Side chain changes in a minibinder for an M23 peptidase domain

The target is a peptidase M23 domain-containing protein from Acetobacteraceae.

Target sequence: MPVAGRLTRDFGDAAAGGPARGLTYAAPPGARVVSPCGGRAVFSGPFRSYGLLLIVDCGNGYHFVLAGLERLDAEAGSRLLAGEPVGVLGGGDSGEGGRASLYVELRRNGQAVDPKGWFRARS

Starting binder sequence: HLSEEERKEARRERNRRDQAWVRQILREYLLDMLAEAGSGEEVRKDTESIEAALKQVDSALAALNAQ

Backbone model:
């Protein structure tokens, strides 16, 4: 799992844009985020007005998408190991409590698939 | 055993597929976020900028693939 958190939206759940294409986790502010696969960062940085986004090419047509990070430590072009820290979630300014969320999406040949299958295969 | 020219063409084809998939992923992510935002002004601005965002991705991927 890329973050120690609670699943708040599951793959396929109803959402405004149709069935959810990924998972959403709620976690404490500042929670560490790790790469779910070994691969290459093919996108890392701000994406429009929607915060920081990391896409990892895991090989064999697989791509992971991580969104909602406050800080990214991986640069585009870098090689990543499975479990390697890639950033932290935000939320919770000084003196204020809040929950942060991480969006996790897995694609196989461009098509969204349930990321939980990936996590199970690694156990 | 692949020749040097065959290796270069295989790399170019893989890069084209990867770029197409990353572009599709980002486009669908934007559309999901726009659907959740609900703001007409924010929706219009991001729609007009989708191609700019995807061009930025294309440039980054081209640079990575030239290494």
């Amino acid at each position: 799992m890329p973050v120690a958190g609670r699943l708040t939206r599951d793959f396929g759940d109803a959402a405004a844009g149709g069935p959810a294409r990924g998972l959403t986790y709620a976690a404490p502010p500042g929670a560490r985020v790790v790469s779910p696969c070994g691969g290459r960062a093919v996108f890392s940085g701000p994406f429009r007005s929607y915060g920081l986004l990391l896409i990892v090419d895991c090989g064999n047509g697989y791509h992971f998408v991580l969104a909602g990070l406050e800080r990214l430590d991986a640069e585009a072009g870098s090689r990543l190991l499975a479990g390697e820290p890639v950033g932290v979630l935000g939320g919770g300014d000084s003196g204020e409590g809040g929950r942060a969320s991480l969006y996790v999406e897995l694609r196989r040949n461009g098509q969204a698939v349930d990321p939980k299958g990936w996590f199970r295969a690694r156990s | 055993h692949l020749s040097e020219e065959e290796r270069k063409e295989a790399r170019r084809e893989r890069n084209r597929r990867d770029q197409a998939w990353v572009r599709q992923i980002l486009r669908e992510y934007l559309l999901d976020m726009l659907a959740e935002a609900g703001s007409g002004e924010e929706v219009r601005k991001d729609t007009e900028s989708i191609e700019a965002a995807l061009k930025q991705v294309d440039s980054a991927l081209a640079a990575l693939n030239a290494q």

However plausible they look, all the structures and binding effects below are computed, and none is measured.

The first mutant changes Ala60 to Val in the binder's second helix, and predicted affinity stays about the same. Alanine has no steady partner, while valine reaches the target's Ala76 and Gly77 to no evident benefit. The starting design remains the baseline, which is replaced only when a mutant improves on it.

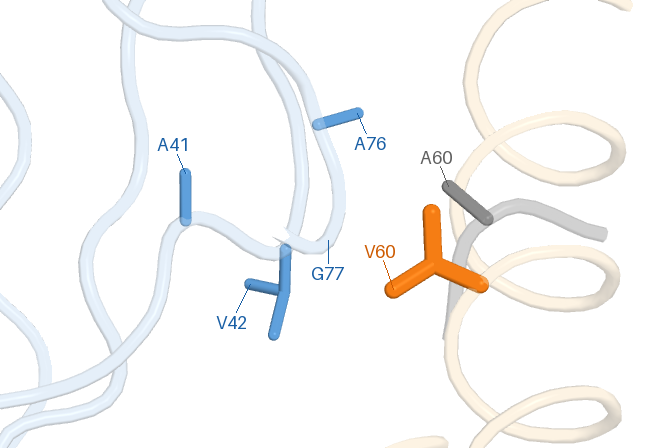
Ala60 to Val, with the old side chain in gray, the new one in orange, and target Ala41, Val42, Ala76 and Gly77 in blue. Dashes in these pictures mark polar contacts in a single prediction; the text goes by what most predictions agree on, which may be fewer bonds.

Lys45 to Thr, in the same helix, is predicted to weaken binding. The lysine only grazes target Arg48 and the mutant cannot be placed reliably, so the contacts leave the loss unexplained.

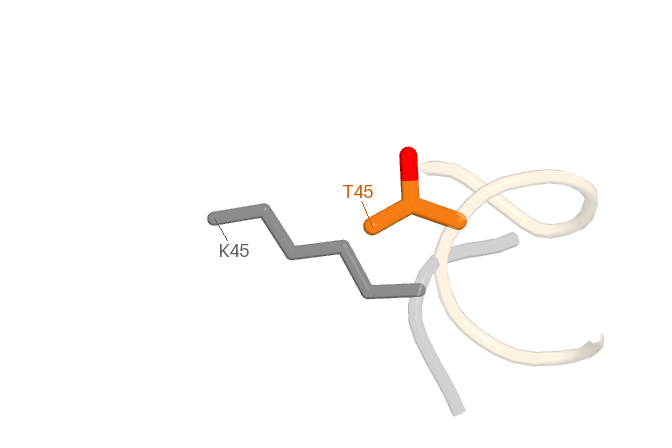
Lys45 to Thr, overlaid on the baseline pose, with no target residue near enough to draw.

With Asp18 to His, in the first helix, the binder is far less likely to bind, by the model. The aspartate sits near another negative charge, target Asp57. Histidine removes that repulsion, yet no dependable pose emerges, perhaps because its ring is too bulky here.

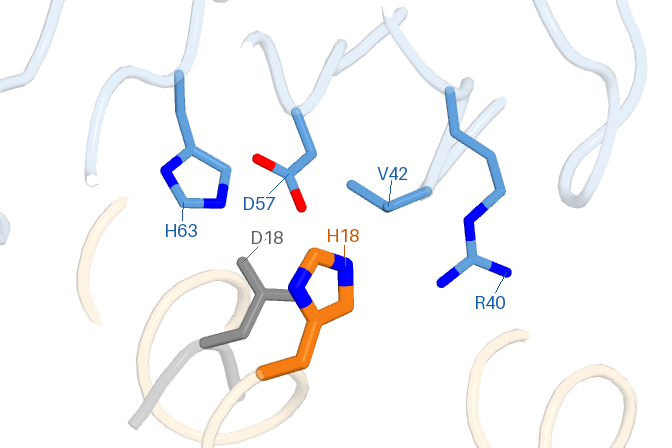
Asp18 to His, with target Arg40, Val42, Asp57 and His63.

Changing Asp46 to Met in the second helix leaves predicted binding essentially unchanged. A salt bridge to target Arg48 disappears, and methionine finds no lasting contact. The bridge seems dispensable in this design, although contacts that shift elsewhere may compensate.

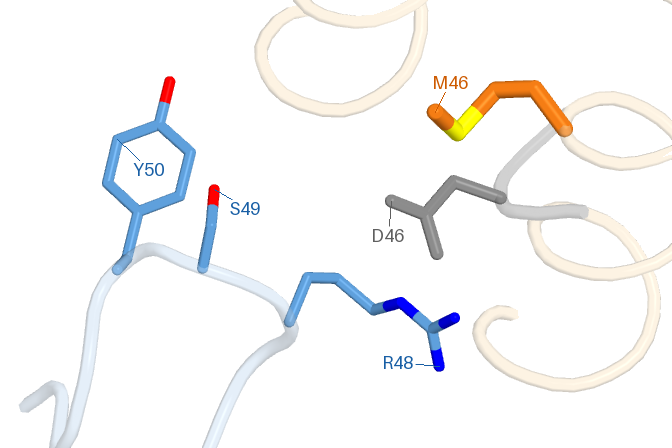
Asp46 to Met, beside target Arg48, Ser49 and Tyr50.

Predicted affinity falls with Glu36 to Gly in the first helix. Glutamate forms a salt bridge with target Arg9, whereas the mutant's placement is uncertain. Both the missing charge and glycine's tendency to loosen helices could contribute.

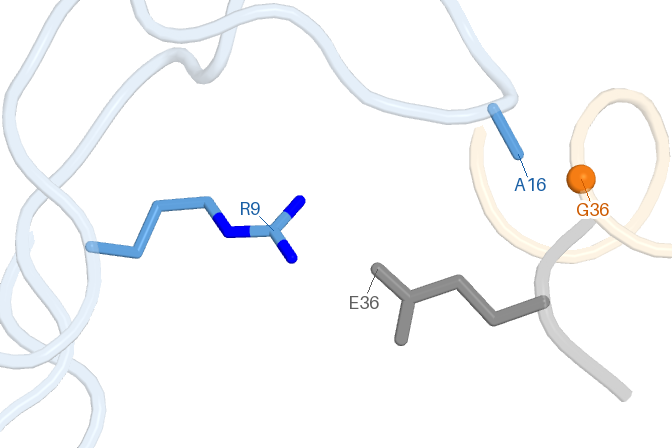
Glu36 to Gly, with target Arg9 and Ala16.

The Leu61 to Tyr mutant is predicted to bind much more tightly. Leucine, in the second helix, rests against target Val42. Tyrosine keeps that contact and adds hydrogen bonds to Asp57 and His63 on the target's strands. A ring tipped with a hydroxyl plausibly suits this boundary between nonpolar and polar surface. The pose also shifts, bringing binder Val22 against target His63. This mutant becomes the baseline.

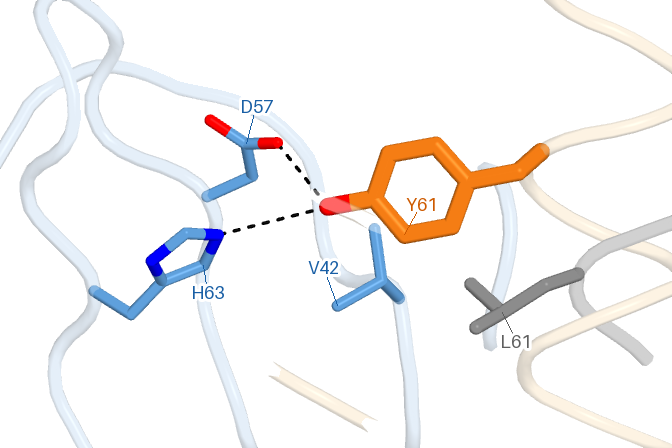
Leu61 to Tyr, with target Val42, Asp57 and His63.

Ile50 to Ser, in the second helix, makes predicted binding far weaker. Isoleucine lies against target Phe47, and the small, polar serine loses touch with it. That aromatic ring appears to need a hydrophobic partner.

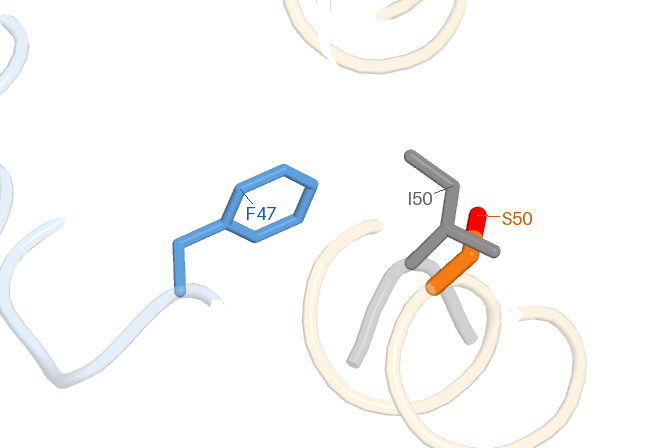
Ile50 to Ser, beside target Phe47.

When the mutation is Tyr61 to Arg, predicted affinity falls sharply. Tyrosine engages target Val42, Asp57 and His63, while the arginine mutant has no trustworthy pose. Arginine could in principle pair with the aspartate, so shape and hydrogen bond geometry may matter more than opposite charge.

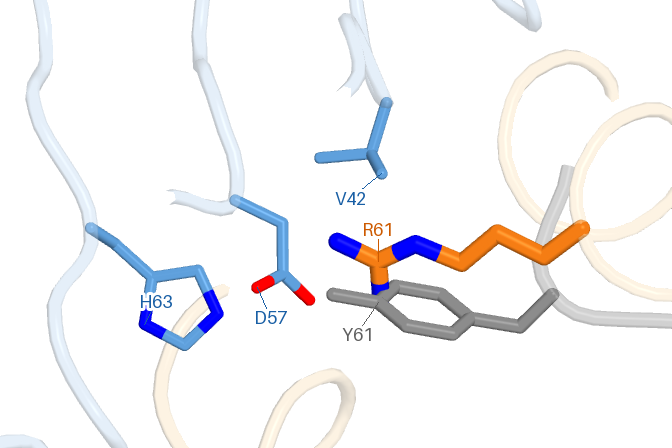
Tyr61 to Arg, overlaid on the baseline pose, with target Val42, Asp57 and His63.

The Lys45 to Gln mutant is predicted to bind more weakly. In this baseline the lysine lies along target Arg48, which glutamine only brushes. Lysine's long aliphatic stem may be useful, a reading compatible with the earlier threonine result.

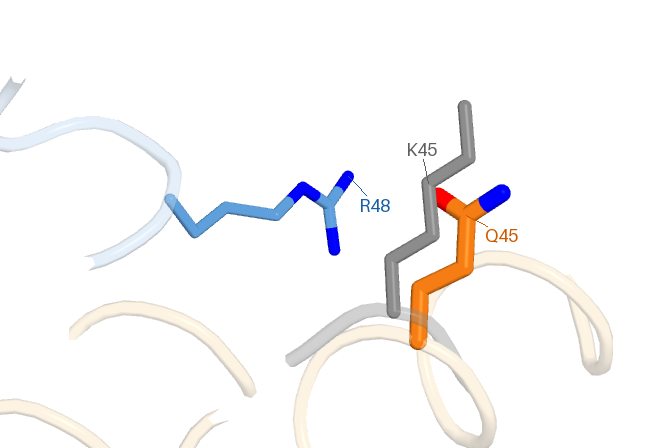
Lys45 to Gln, beside target Arg48.

Trimming Ile50 to Val is predicted to strengthen binding. Both residues touch target Phe47, so the contacts do not account for the gain. Unlike serine, valine stays hydrophobic, and its smaller size may fit more comfortably. Val50 joins Tyr61 in the baseline.

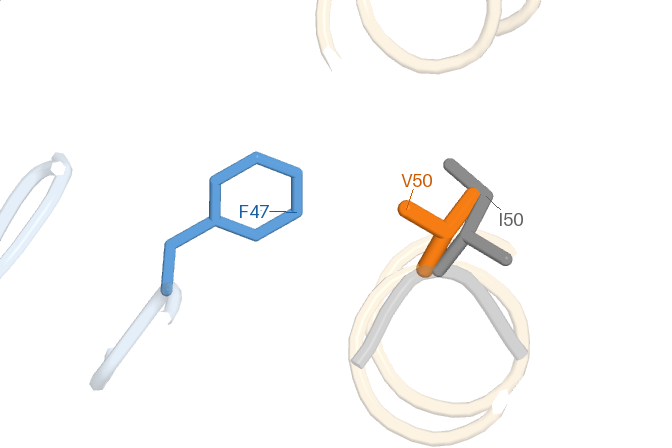
Ile50 to Val, beside target Phe47.

Predicted binding is much weaker with Asp46 to Tyr. The salt bridge to target Arg48 gives way to a hydrogen bond and packing with the same residue. Since methionine lost the bridge harmlessly in the starting design, the ring's bulk is a likelier cause. Distant contacts also change, placing binder Arg14 near the like charge of target Arg40.

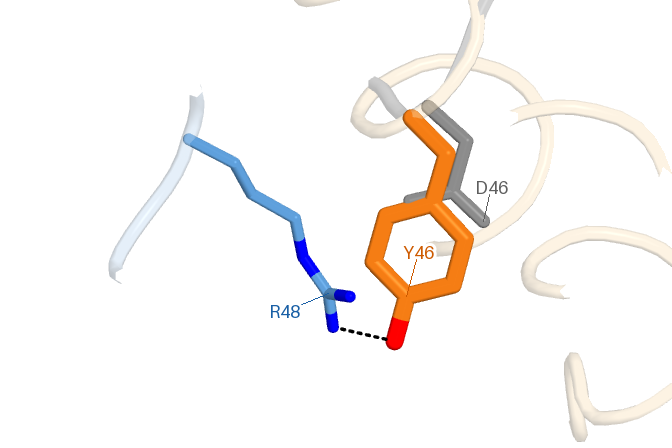
Asp46 to Tyr, with the baseline overlaid on the new pose, beside target Arg48.

Glu28 to Pro, in the first helix, greatly lowers predicted affinity. Glutamate forms salt bridges with target Arg21 and Arg107, and proline holds neither. Proline also lacks the backbone hydrogen a helix needs, and a distortion might explain why binder Asp32 loses its own bridge to target Arg21.

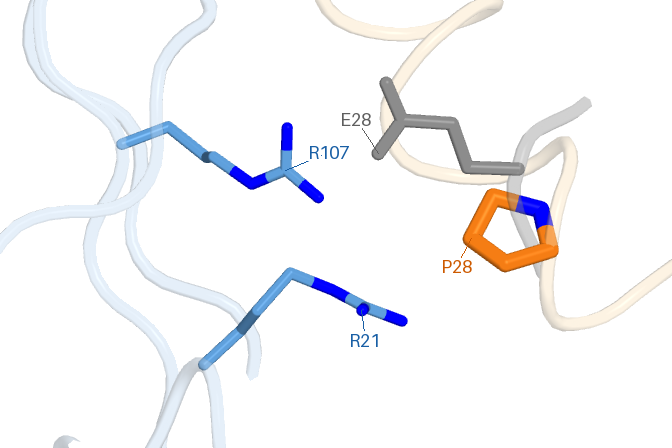
Glu28 to Pro, with target Arg21 and Arg107.

A binder carrying Met33 to Gln is, by the model, much less likely to bind. From the first helix, methionine nestles against target Phe47, Arg48 and Tyr50. Glutamine keeps the latter two and hydrogen bonds to target Ser49, but gives up Phe47. The polar bond seems a poor trade for nonpolar cover of that ring.

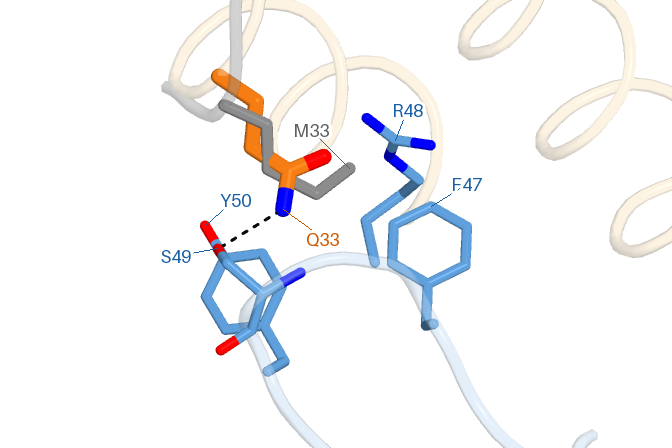
Met33 to Gln, with target Phe47, Arg48, Ser49 and Tyr50.

Together, Ile25 to Val and Leu26 to Pro are predicted to weaken binding severely. In the baseline, binder Ile25 touches target Arg107, and binder Leu26 meets target Phe47 and Ile55. The model cannot settle on a pose for the mutant. Proline within the first helix is a natural suspect, but neither mutation is tested alone.

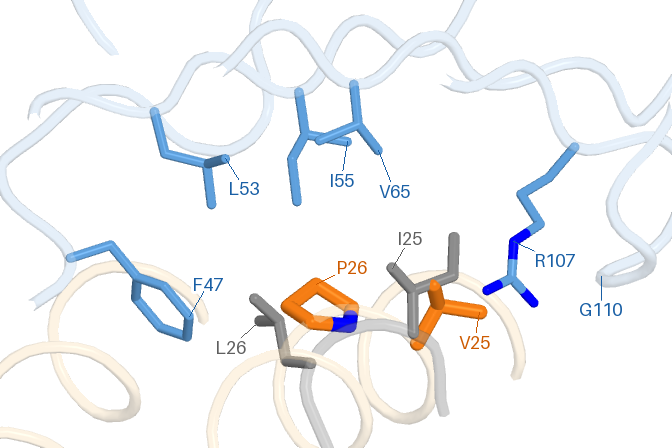
Ile25 to Val and Leu26 to Pro, overlaid on the baseline pose, with target residues including Phe47, Ile55 and Arg107.

Tyr29 to Met, also in the first helix, brings a steep fall in predicted affinity. Tyrosine sits among target Phe47, Tyr50 and Val65 and hydrogen bonds to target Glu105. Methionine reaches target Tyr50, Leu53 and Val65 but loses Phe47 and Glu105. A flexible nonpolar chain apparently cannot replace the ring and its hydroxyl.

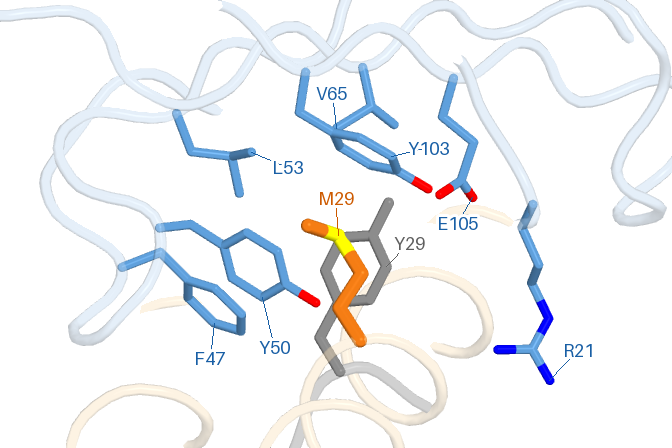
Tyr29 to Met, with target residues including Phe47, Tyr50, Leu53, Val65 and Glu105.

The mutant combining Asp32 to Asn with Met33 to Trp is predicted to bind far more weakly. Asparagine forfeits the salt bridge to target Arg21 and merely skims target Tyr50. Tryptophan touches target Ser49 in place of Phe47, Arg48 and Tyr50. Lost charge pairing, lost packing or both could be responsible.

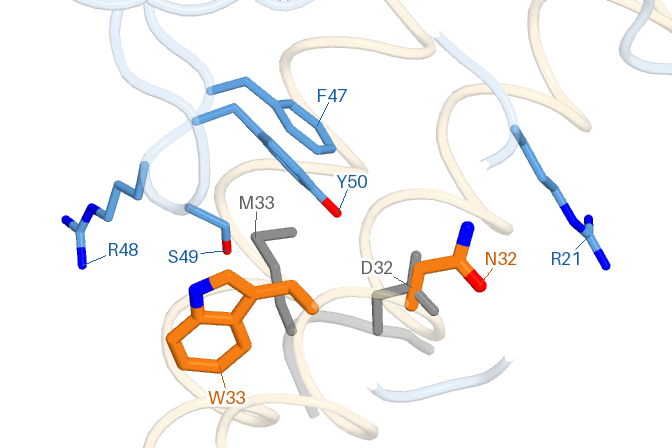
Asp32 to Asn and Met33 to Trp, with target Arg21, Phe47, Arg48, Ser49 and Tyr50.

With Asp32 to Tyr, predicted binding is much weaker. Tyrosine hydrogen bonds to target Arg9 and leans on target Gly17 and Ala20, but the bridge to target Arg21 is gone. Binder Tyr29 also loses its hydrogen bond to target Glu105. The new contacts apparently cannot repay those they displace.

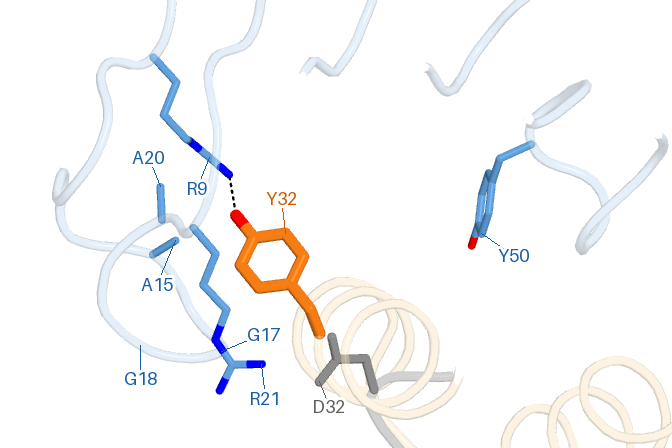
Asp32 to Tyr, with target residues including Arg9, Gly17, Ala20 and Arg21.

Pairing Asp18 to Ser with Ala60 to Val raises predicted affinity. Serine removes the negative charge beside target Asp57 and hydrogen bonds to both that residue and target His63, perhaps fitting where histidine could not. Valine keeps the contact alanine now has with target Val42 and adds target Ala76 and Gly77. Valine alone made little difference earlier, which points toward serine, but the pose has since shifted, so the credit is uncertain. Both mutations enter the baseline.

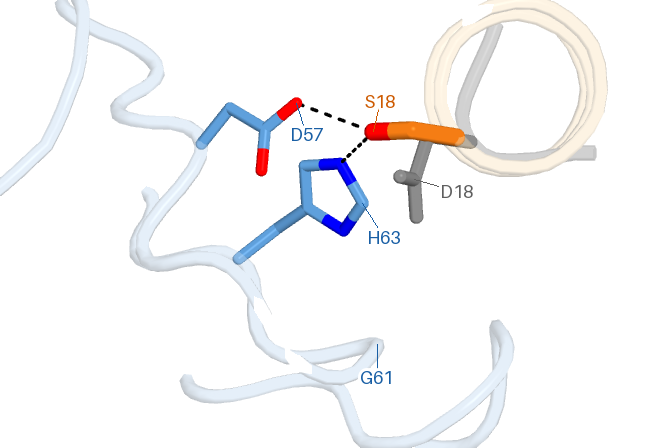
Asp18 to Ser, with target Asp57, Gly61 and His63.

The best design of the series carries Ser18, Val50, Val60 and Tyr61, and is predicted to bind much more tightly than the start.

Final binder sequence: HLSEEERKEARRERNRRSQAWVRQILREYLLDMLAEAGSGEEVRKDTESVEAALKQVDSVYAALNAQ

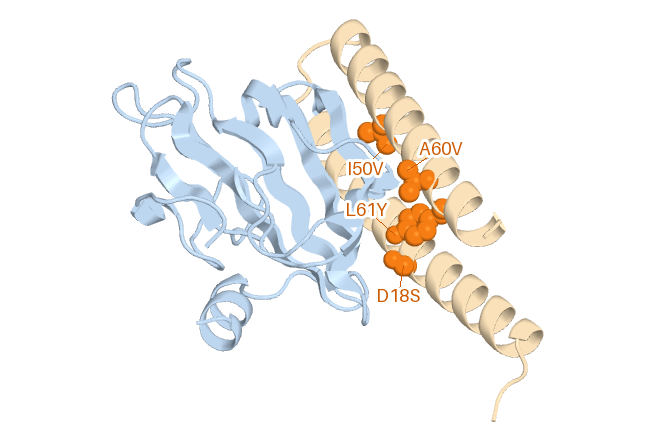
The final complex, with the target in pale blue, the binder in pale orange and the side chains that differ from the start as orange spheres.

For this target, the predictions favor hydrophobic cover around its Phe47, supplied by binder Leu26, Tyr29, Met33 and Val50, with valine preferred to isoleucine at position 50. Where nonpolar surface meets polar groups, they favor side chains bearing a hydroxyl: binder Tyr29 toward target Glu105, and binder Tyr61 and probably the small, neutral Ser18 toward target Asp57. They also favor acidic residues at binder positions 28 and 32, both facing target Arg21 and the former also Arg107, along with keeping the binder's Glu36 and Lys45.

Binder position 60 appears to accept alanine or valine, and position 46 aspartate or, in the starting design, methionine. The predictions disfavor proline or glycine at the tested sites in the first helix, polar replacements at positions 33 and 50, arginine at 61, and bulky rings at 18, 32 and 46, even when those rings make new contacts.